# Reading a binder interface, mutation by mutation

A phenylalanine on a loop marks this site, its ring accompanied by tyrosines, with acidic residues and arginines elsewhere on the binding surface. The target is a DUF2691 domain-containing protein from Ruminiclostridium papyrosolvens, possibly just one domain of it, and the binder is an 88-residue minibinder. All structures and binding changes here are computed, not measured.

Target sequence: MRNMGICFEITNGYGHYLSDLLEPLEAQNFMWLLSRDEIHLLEDGEFTNEFLFKAEERIISGDILYNRAKDNTYYMVFATLKAFNEEGAVEDITNYQEFLQSDCQMALCVYDCSGVILWCKDKQLLGKMYNYTLKMGYENVKYISETELLANRFRIE

Starting binder: MRKLSAEEFIRFAGEAREINEPLRNIDLSMSEEEAEEFFREMERRAEELLRKYGGDTDDPVVYRIMERINMRYQLARMLYEEARRRRQ

That phenylalanine is the target's Phe47. At the start, the binder's first helix lies against it and target Tyr75, then reaches the acidic Glu9 and Asp112. The binder's third helix pairs arginines with target Glu38. Every mutation below is in the binder, and each step is compared with the best design so far.

## Step 1: Arg17→Lys, Ile65→Met

Do these mutations render the binder less effective?

Result: No, it is predicted to be about equally effective.

Lys17, on the first helix, keeps arginine's salt bridge to target Glu9 and hydrogen bond to Ser114, but loses Asp112. Met65, on the third helix, grazes target Val77 and Cys113, where isoleucine had no steady contact. Conserving the positive charge may be enough at 17. The starting design stays.

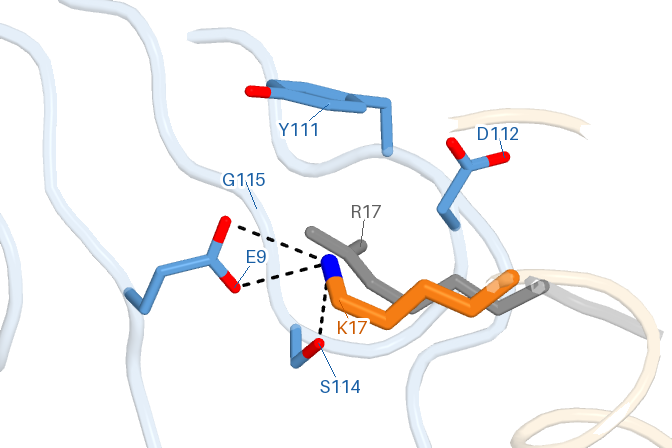
Arg17→Lys near target Glu9, Asp112 and Ser114, with the old side chain gray, the new one orange and target residues blue. These views use one predicted model apiece and draw its polar contacts as dashes; the text counts only contacts that most of the models share.

## Step 2: Ser5→Thr, Ala6→Leu, Arg17→Lys, Ile65→Met

Does this variant enhance binding?

Result: Yes, it enhances predicted binding.

Alanine at 6 meets only target Phe47, whereas leucine also reaches Tyr14 and Tyr75, a greasy side chain among aromatic rings. Thr5, in the preceding loop, newly brushes Phe47. Lys17 keeps only its Glu9 salt bridge, and Met65 touches the target lightly. Since those two were neutral together, positions 5 and 6 plausibly contribute, though neither is isolated. All four mutations carry forward.

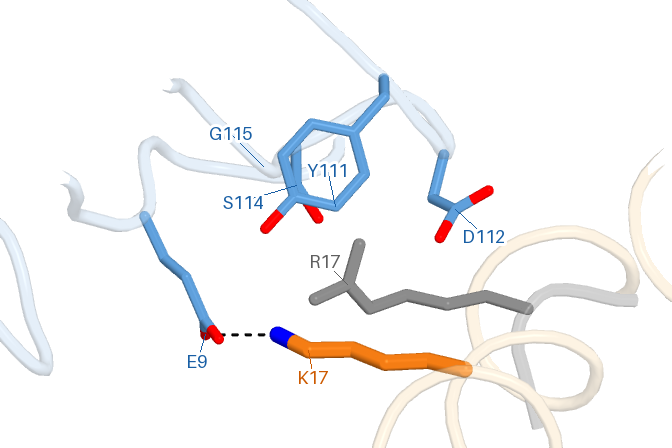
Arg17→Lys beside target Glu9, Tyr111, Asp112 and Ser114.

## Step 3: Ala13→Arg, Leu28→Val

Does this pair improve binding?

Result: No, it makes predicted binding worse.

Arg13, on the first helix, adds target Tyr75 to alanine's contact with Cys113, but binder Leu6 loses Tyr75 and binder Asn20 loses Asp112. In a loop, Val28 gives up leucine's faint touch on target Arg153. A long, charged residue at 13 may disturb its neighbors, although either mutation could be responsible. Both are dropped.

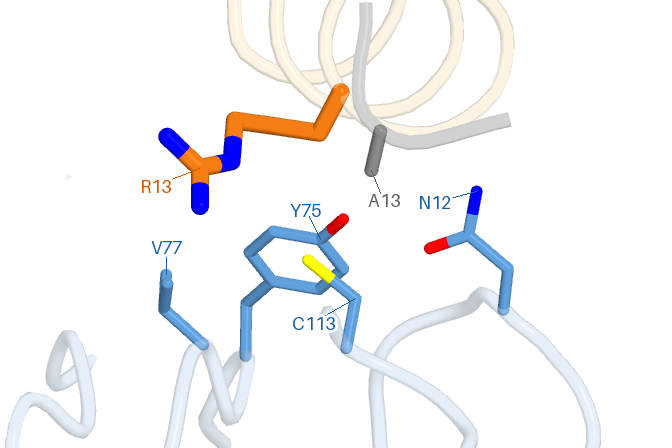
Ala13→Arg with target Tyr75, Val77 and Cys113.

## Step 4: Leu6→Val, Ile10→Leu, Asn20→Phe, Arg64→Leu

Is this variant an improvement over the best design so far?

Result: No, it is on par in the model.

Val6 loses target Tyr75, while Leu10 adds target Gly13. Phe20 and Leu64 still lie against target Asp112 and Glu38, but without the former hydrogen bond and salt bridge. Binder Lys17 also loses its bridge to Glu9. Nonpolar contact may offset these polar losses. Nothing is kept.

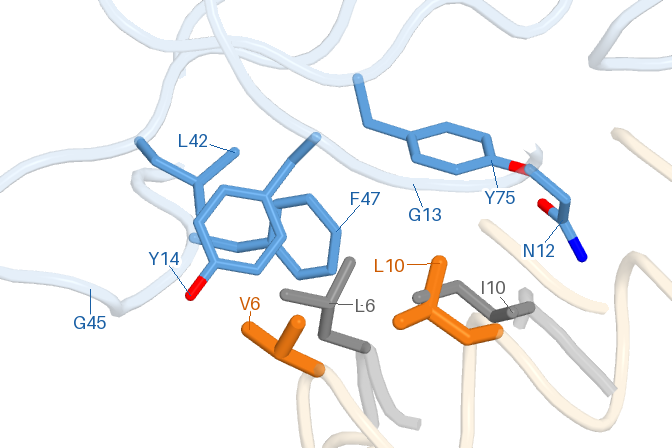
Leu6→Val and Ile10→Leu among target Gly13, Tyr14, Phe47 and Tyr75.

## Step 5: Leu6→Ala

Does this variant retain less affinity than the best design so far?

Result: No, its predicted affinity is about the same.

Alanine keeps target Phe47 and gives up Tyr14 and Tyr75. Meanwhile binder Ile10 gains target Gly13 and binder Ala13 gains Tyr75, so neighbors seem to compensate. Leucine alone therefore does not account for the gain in step 2. Leu6 stays.

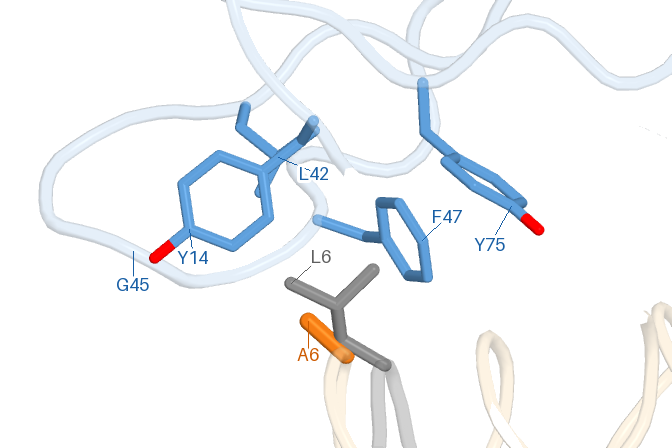
Leu6→Ala facing target Tyr14, Phe47 and Tyr75.

## Step 6: Thr5→Ala, Leu6→Met, Phe9→Tyr, Leu79→Ile

How does this combination look for binding?

Result: Poor; predicted binding deteriorates.

The model cannot place this binder reliably, so its new contacts are unknown. Beforehand, binder Phe9 sits among target His40, Phe47, Tyr75 and Val77, with Leu6 nearby, while Thr5 and Leu79 make only glancing contacts. Tyrosine's hydroxyl may be hard to accommodate in that largely nonpolar setting, but the cause is not isolated. The set is discarded.

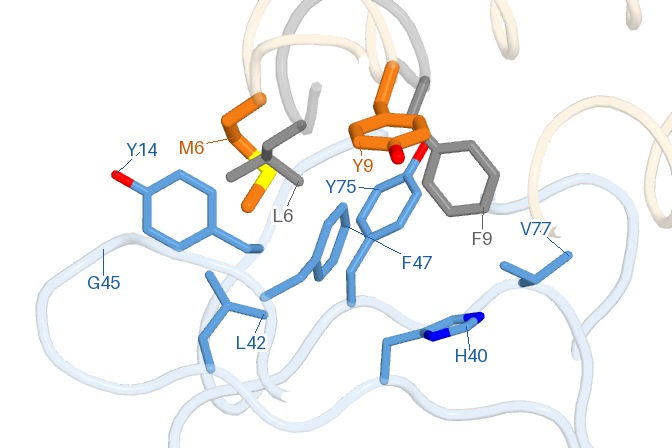
Leu6→Met and Phe9→Tyr with target His40, Phe47, Tyr75 and Val77.

## Step 7: Leu6→Gly, Ile10→Val, Arg72→Lys, Leu79→Asn

Do these mutations render the binder less effective?

Result: Yes, it is predicted to be far less effective.

Again no dependable binding arrangement emerges. Leu6 and Ile10 both lean on target Tyr75 in the best design so far, and shrinking them together plausibly removes too much nonpolar surface; glycine may also loosen the helix. On the third helix, lysine replaces an arginine paired with target Asp112, and asparagine a leucine grazing Ala151. Any could contribute, and none is kept.

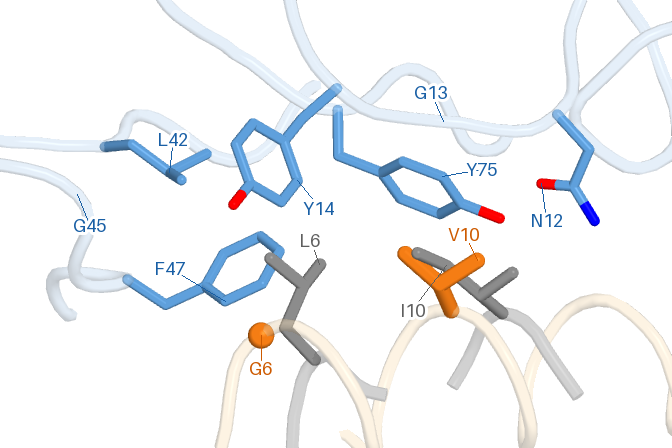
Ile10→Val and Leu6→Gly near target Asn12, Tyr14, Phe47 and Tyr75.

## Step 8: Gly14→Leu, Arg64→Ser

Does this variant enhance binding?

Result: No, it reduces predicted binding.

Binder Leu14 only skims target Asn12, as glycine does, and binder Ile10 loses its backbone hydrogen bond to that residue. Ser64 trades a salt bridge with target Glu38 for a hydrogen bond. Step 4 tolerates losing that bridge, so charge alone is an unlikely explanation; serine's small size or the added bulk at 14 may matter. Both are dropped.

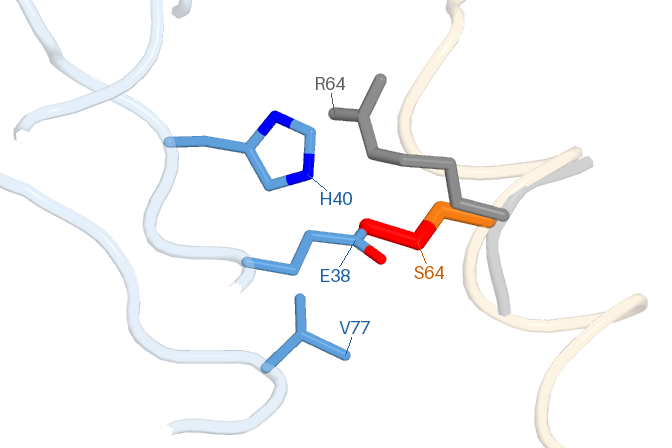
Arg64→Ser near target Glu38, His40 and Val77, with the old binder laid onto the new pose.

## Step 9: Ile10→Met

Does this mutation improve binding?

Result: Yes, according to the prediction.

Methionine preserves the backbone hydrogen bond to target Asn12 and the contact with Tyr75, and adds target Gly13. Its flexible, unbranched chain may settle more closely against a loop where glycine leaves room. The mutation stands alone, so the gain is its own. Met10 carries forward.

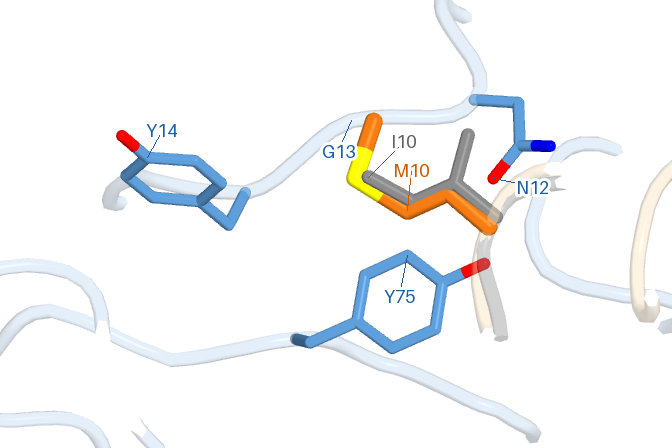
Ile10→Met against target Asn12, Gly13, Tyr14 and Tyr75.

## Step 10: Met71→Glu, Leu75→Phe

Is this variant an improvement over the best design so far?

Result: Yes, a predicted improvement.

Both third-helix positions initially just brush target arginines. Glu71 now forms a salt bridge with Arg36, and binder Phe75 rests against Arg155. These are two good ways to meet arginine: an opposite charge, or a ring alongside its flat, charged end. The credit cannot be divided here, and both carry forward.

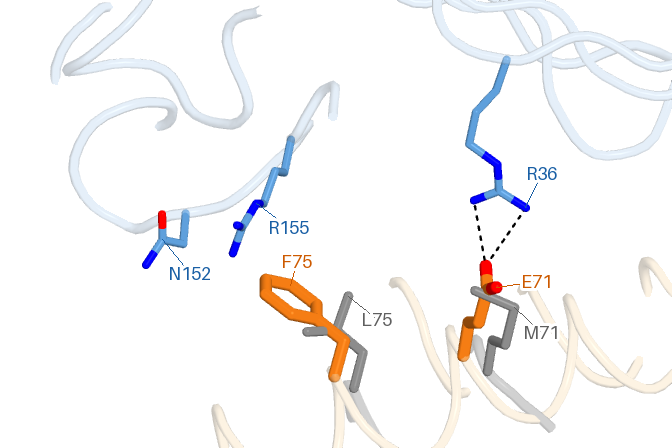
Leu75→Phe and Met71→Glu with target Arg36, Asn152 and Arg155.

## Step 11: Leu28→Glu

Does this variant retain less affinity than the best design so far?

Result: No, it retains about the same computed affinity.

This loop position exchanges nonpolar contact with target Arg153 for a salt bridge to it. Charged groups must shed water to pair, so the bridge may be worth no more than the contact it replaces. Leu28 stays.

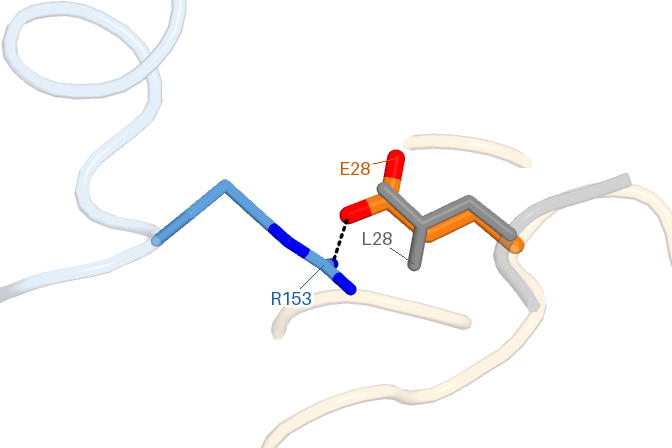
Leu28→Glu beside target Arg153.

## Step 12: Leu79→Arg

How does this mutation look for binding?

Result: Poor; predicted binding deteriorates sharply.

Leucine, on the third helix, only grazes target Asn152. Arginine brings a positive charge close to target Arg153, and binder Arg24 and Ile26 both lose their backbone hydrogen bonds to that residue. Repulsion probably displaces Arg153, showing how a marginal position can damage contacts elsewhere. The mutation is rejected.

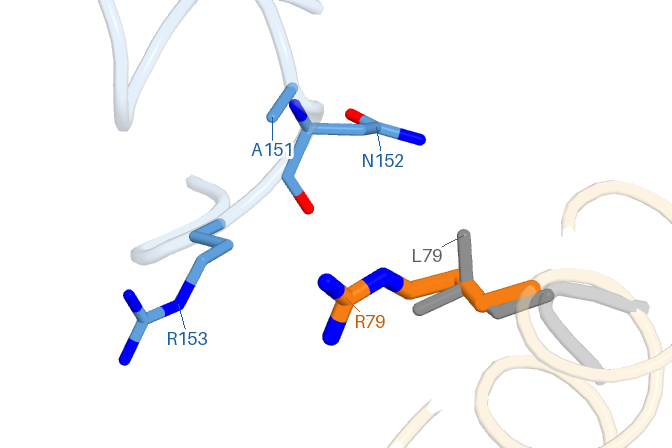
Leu79→Arg near target Ala151, Asn152 and Arg153.

## Step 13: Val61→Lys

Does this mutation render the binder less effective?

Result: No, it is predicted to be more effective.

Valine, on the third helix, scarcely reaches target Glu38 and His40. Lysine lies against His40 and Phe47 without forming a salt bridge, so its long hydrocarbon stem may be what helps. Binder Met65 also settles onto target Val77, and Leu6 gains a backbone hydrogen bond to target Glu46. Lys61 carries forward.

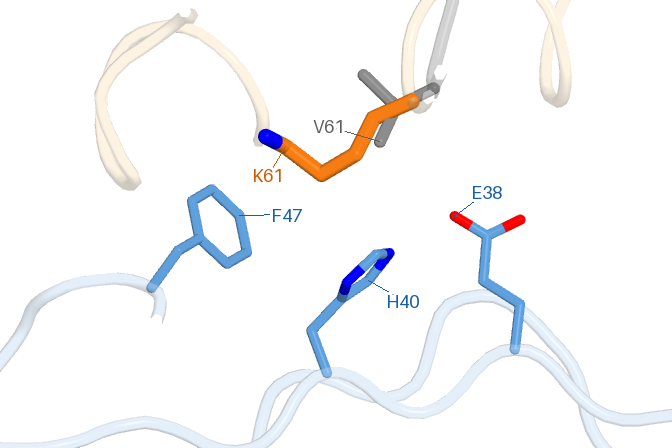
Val61→Lys with target Glu38, His40 and Phe47.

## Step 14: Leu4→Trp, Phe9→Lys, Met10→Phe, Lys17→Tyr

Does this variant enhance binding?

Result: No, it greatly reduces predicted binding.

The model finds no convincing placement. Lysine puts a charge where binder Phe9 meets target Phe47, Tyr75 and Val77, and Tyr17 cannot reproduce the salt bridge to target Glu9. Bulky rings also replace Met10, beside Tyr75, and Leu4, at the edge of Phe47. Position 9 is a reasonable suspect, but remains unisolated. Nothing is kept.

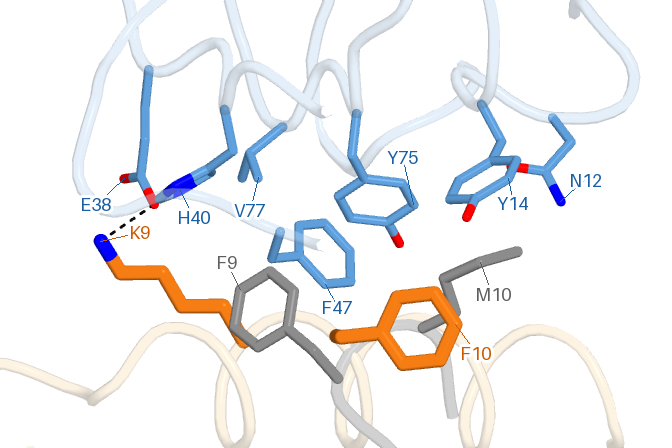
Met10→Phe and Phe9→Lys among target Tyr14, Phe47, Tyr75 and Val77.

## Step 15: Glu71→Met, Leu79→Met

Does this pair improve binding?

Result: No, it is roughly neutral in the model.

Met71 loses the salt bridge to target Arg36, but also removes a negative charge from near target Glu157, and these effects may cancel. Uncharged Met79 lightly touches target Asn152 and Arg153. The tie hints that Phe75 matters more than Glu71 in step 10, without proving it. Glu71 and Leu79 stay.

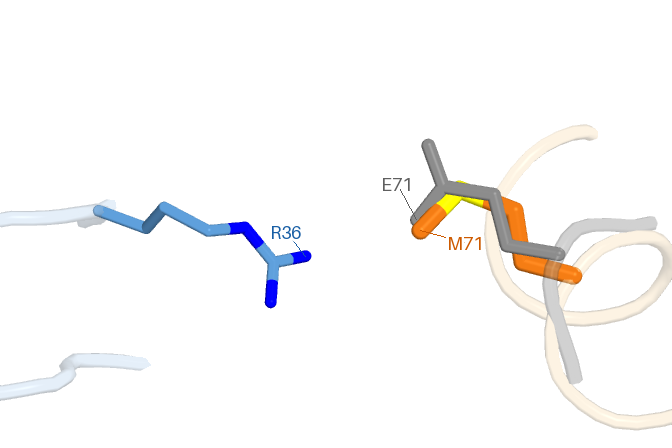
Glu71→Met beside target Arg36.

## Step 16: Ala13→Gly

Is this variant an improvement over the best design so far?

Result: Yes, the model rates it an improvement.

Both residues make only slight contact with target Tyr75 and Cys113, and binder Leu6 loses its backbone hydrogen bond to Glu46. The contacts do not explain the gain. A preference for little bulk would fit the result with arginine in step 3, but that is an inference. Binder Gly13 carries forward.

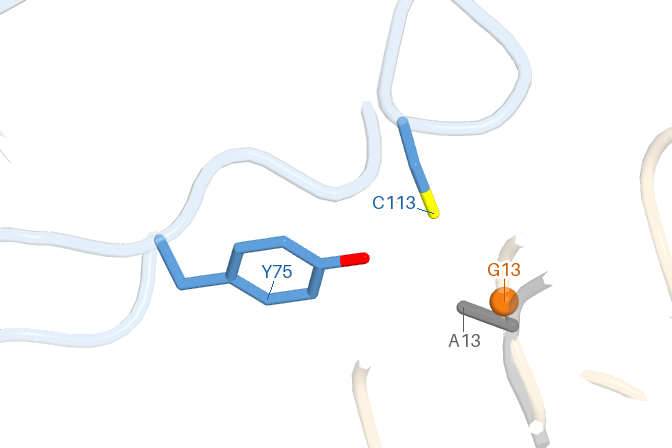
Ala13→Gly facing target Tyr75 and Cys113.

## Step 17: Phe75→Trp

Does this variant retain less affinity than the best design so far?

Result: No, predicted affinity is about the same.

Binder Phe75 now rests against both target Arg153 and Arg155, while tryptophan keeps only Arg155. Either ring seems to suit this arginine-rich patch, with no evident reward for extra size. Phe75 stays.

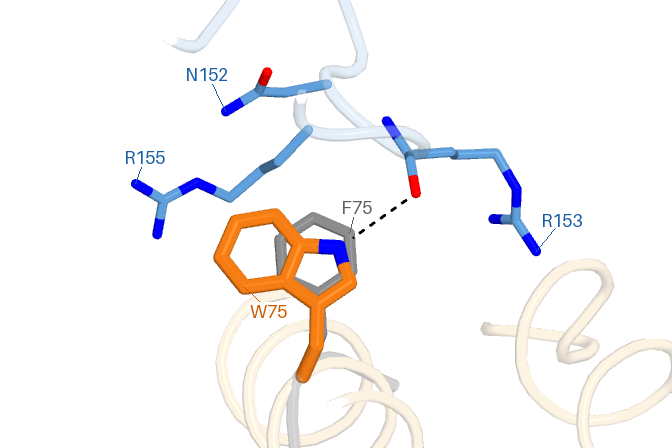
Phe75→Trp with target Asn152, Arg153 and Arg155.

## Step 18: Leu6→Ala, Arg68→Asp

How does this pair look for binding?

Result: Poor; computed binding deteriorates.

Ala6 keeps target Tyr14 and gains a backbone hydrogen bond to Glu46, but loses Leu42, Phe47 and Tyr75. On the third helix, Asp68 removes a like charge near target Arg36, yet forms no salt bridge and hardly reaches Phe78, which arginine lies against. Step 5 tolerates Ala6, pointing toward position 68, though the design has since changed. Both are dropped.

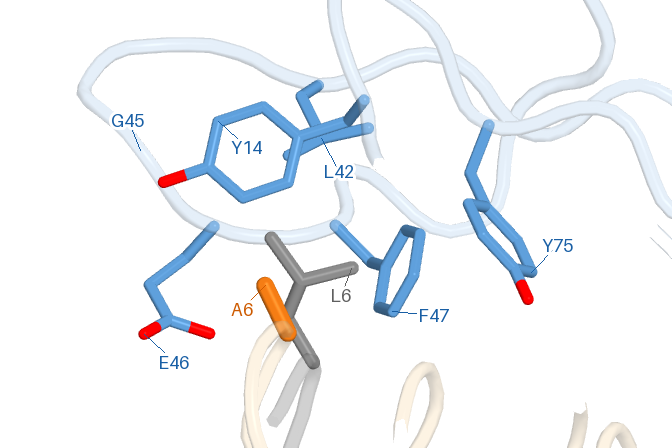
Leu6→Ala among target Tyr14, Leu42, Glu46, Phe47 and Tyr75.

## What this target wants from a binder

The best design overall comes from step 16. Its interface is confidently modelled, and its predicted binding is far better than the start's. It carries Ser5→Thr, Ala6→Leu, Ile10→Met, Ala13→Gly, Arg17→Lys, Val61→Lys, Ile65→Met, Met71→Glu and Leu75→Phe.

Final binder: MRKLTLEEFMRFGGEAKEINEPLRNIDLSMSEEEAEEFFREMERRAEELLRKYGGDTDDPKVYRMMERINERYQFARMLYEEARRRRQ

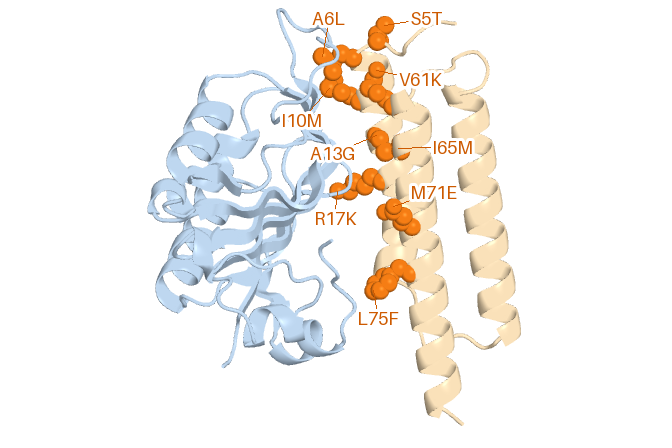
The final complex, with the target pale blue, the binder pale orange and side chains that differ from the start as orange spheres.

The predictions favor a nonpolar first-helix face against target Tyr14, Phe47 and Tyr75: phenylalanine at binder position 9, methionine at 10 and leucine at 6, where some trimming is tolerated. Glycine is favored at 13. Further along, binder Lys17, Asn20 and Arg24 supply positive or polar partners for target Glu9 and Asp112.

On the third helix, the predictions favor long side chains: Lys61 against target His40 and Phe47, Met65 against Val77, Arg64 against Glu38 and Arg68 against Phe78. An aromatic ring at binder position 75 suits target Arg155, while the salt bridge from binder Glu71 to Arg36 appears optional.

The clearest thing to avoid is a positive charge at binder position 79, beside target Arg153. With less certainty, because these mutations come in groups, the predictions also discourage polar groups at 9, bulk at 13 or 14, shrinking 6 and 10 together, and short side chains at 64 or 68.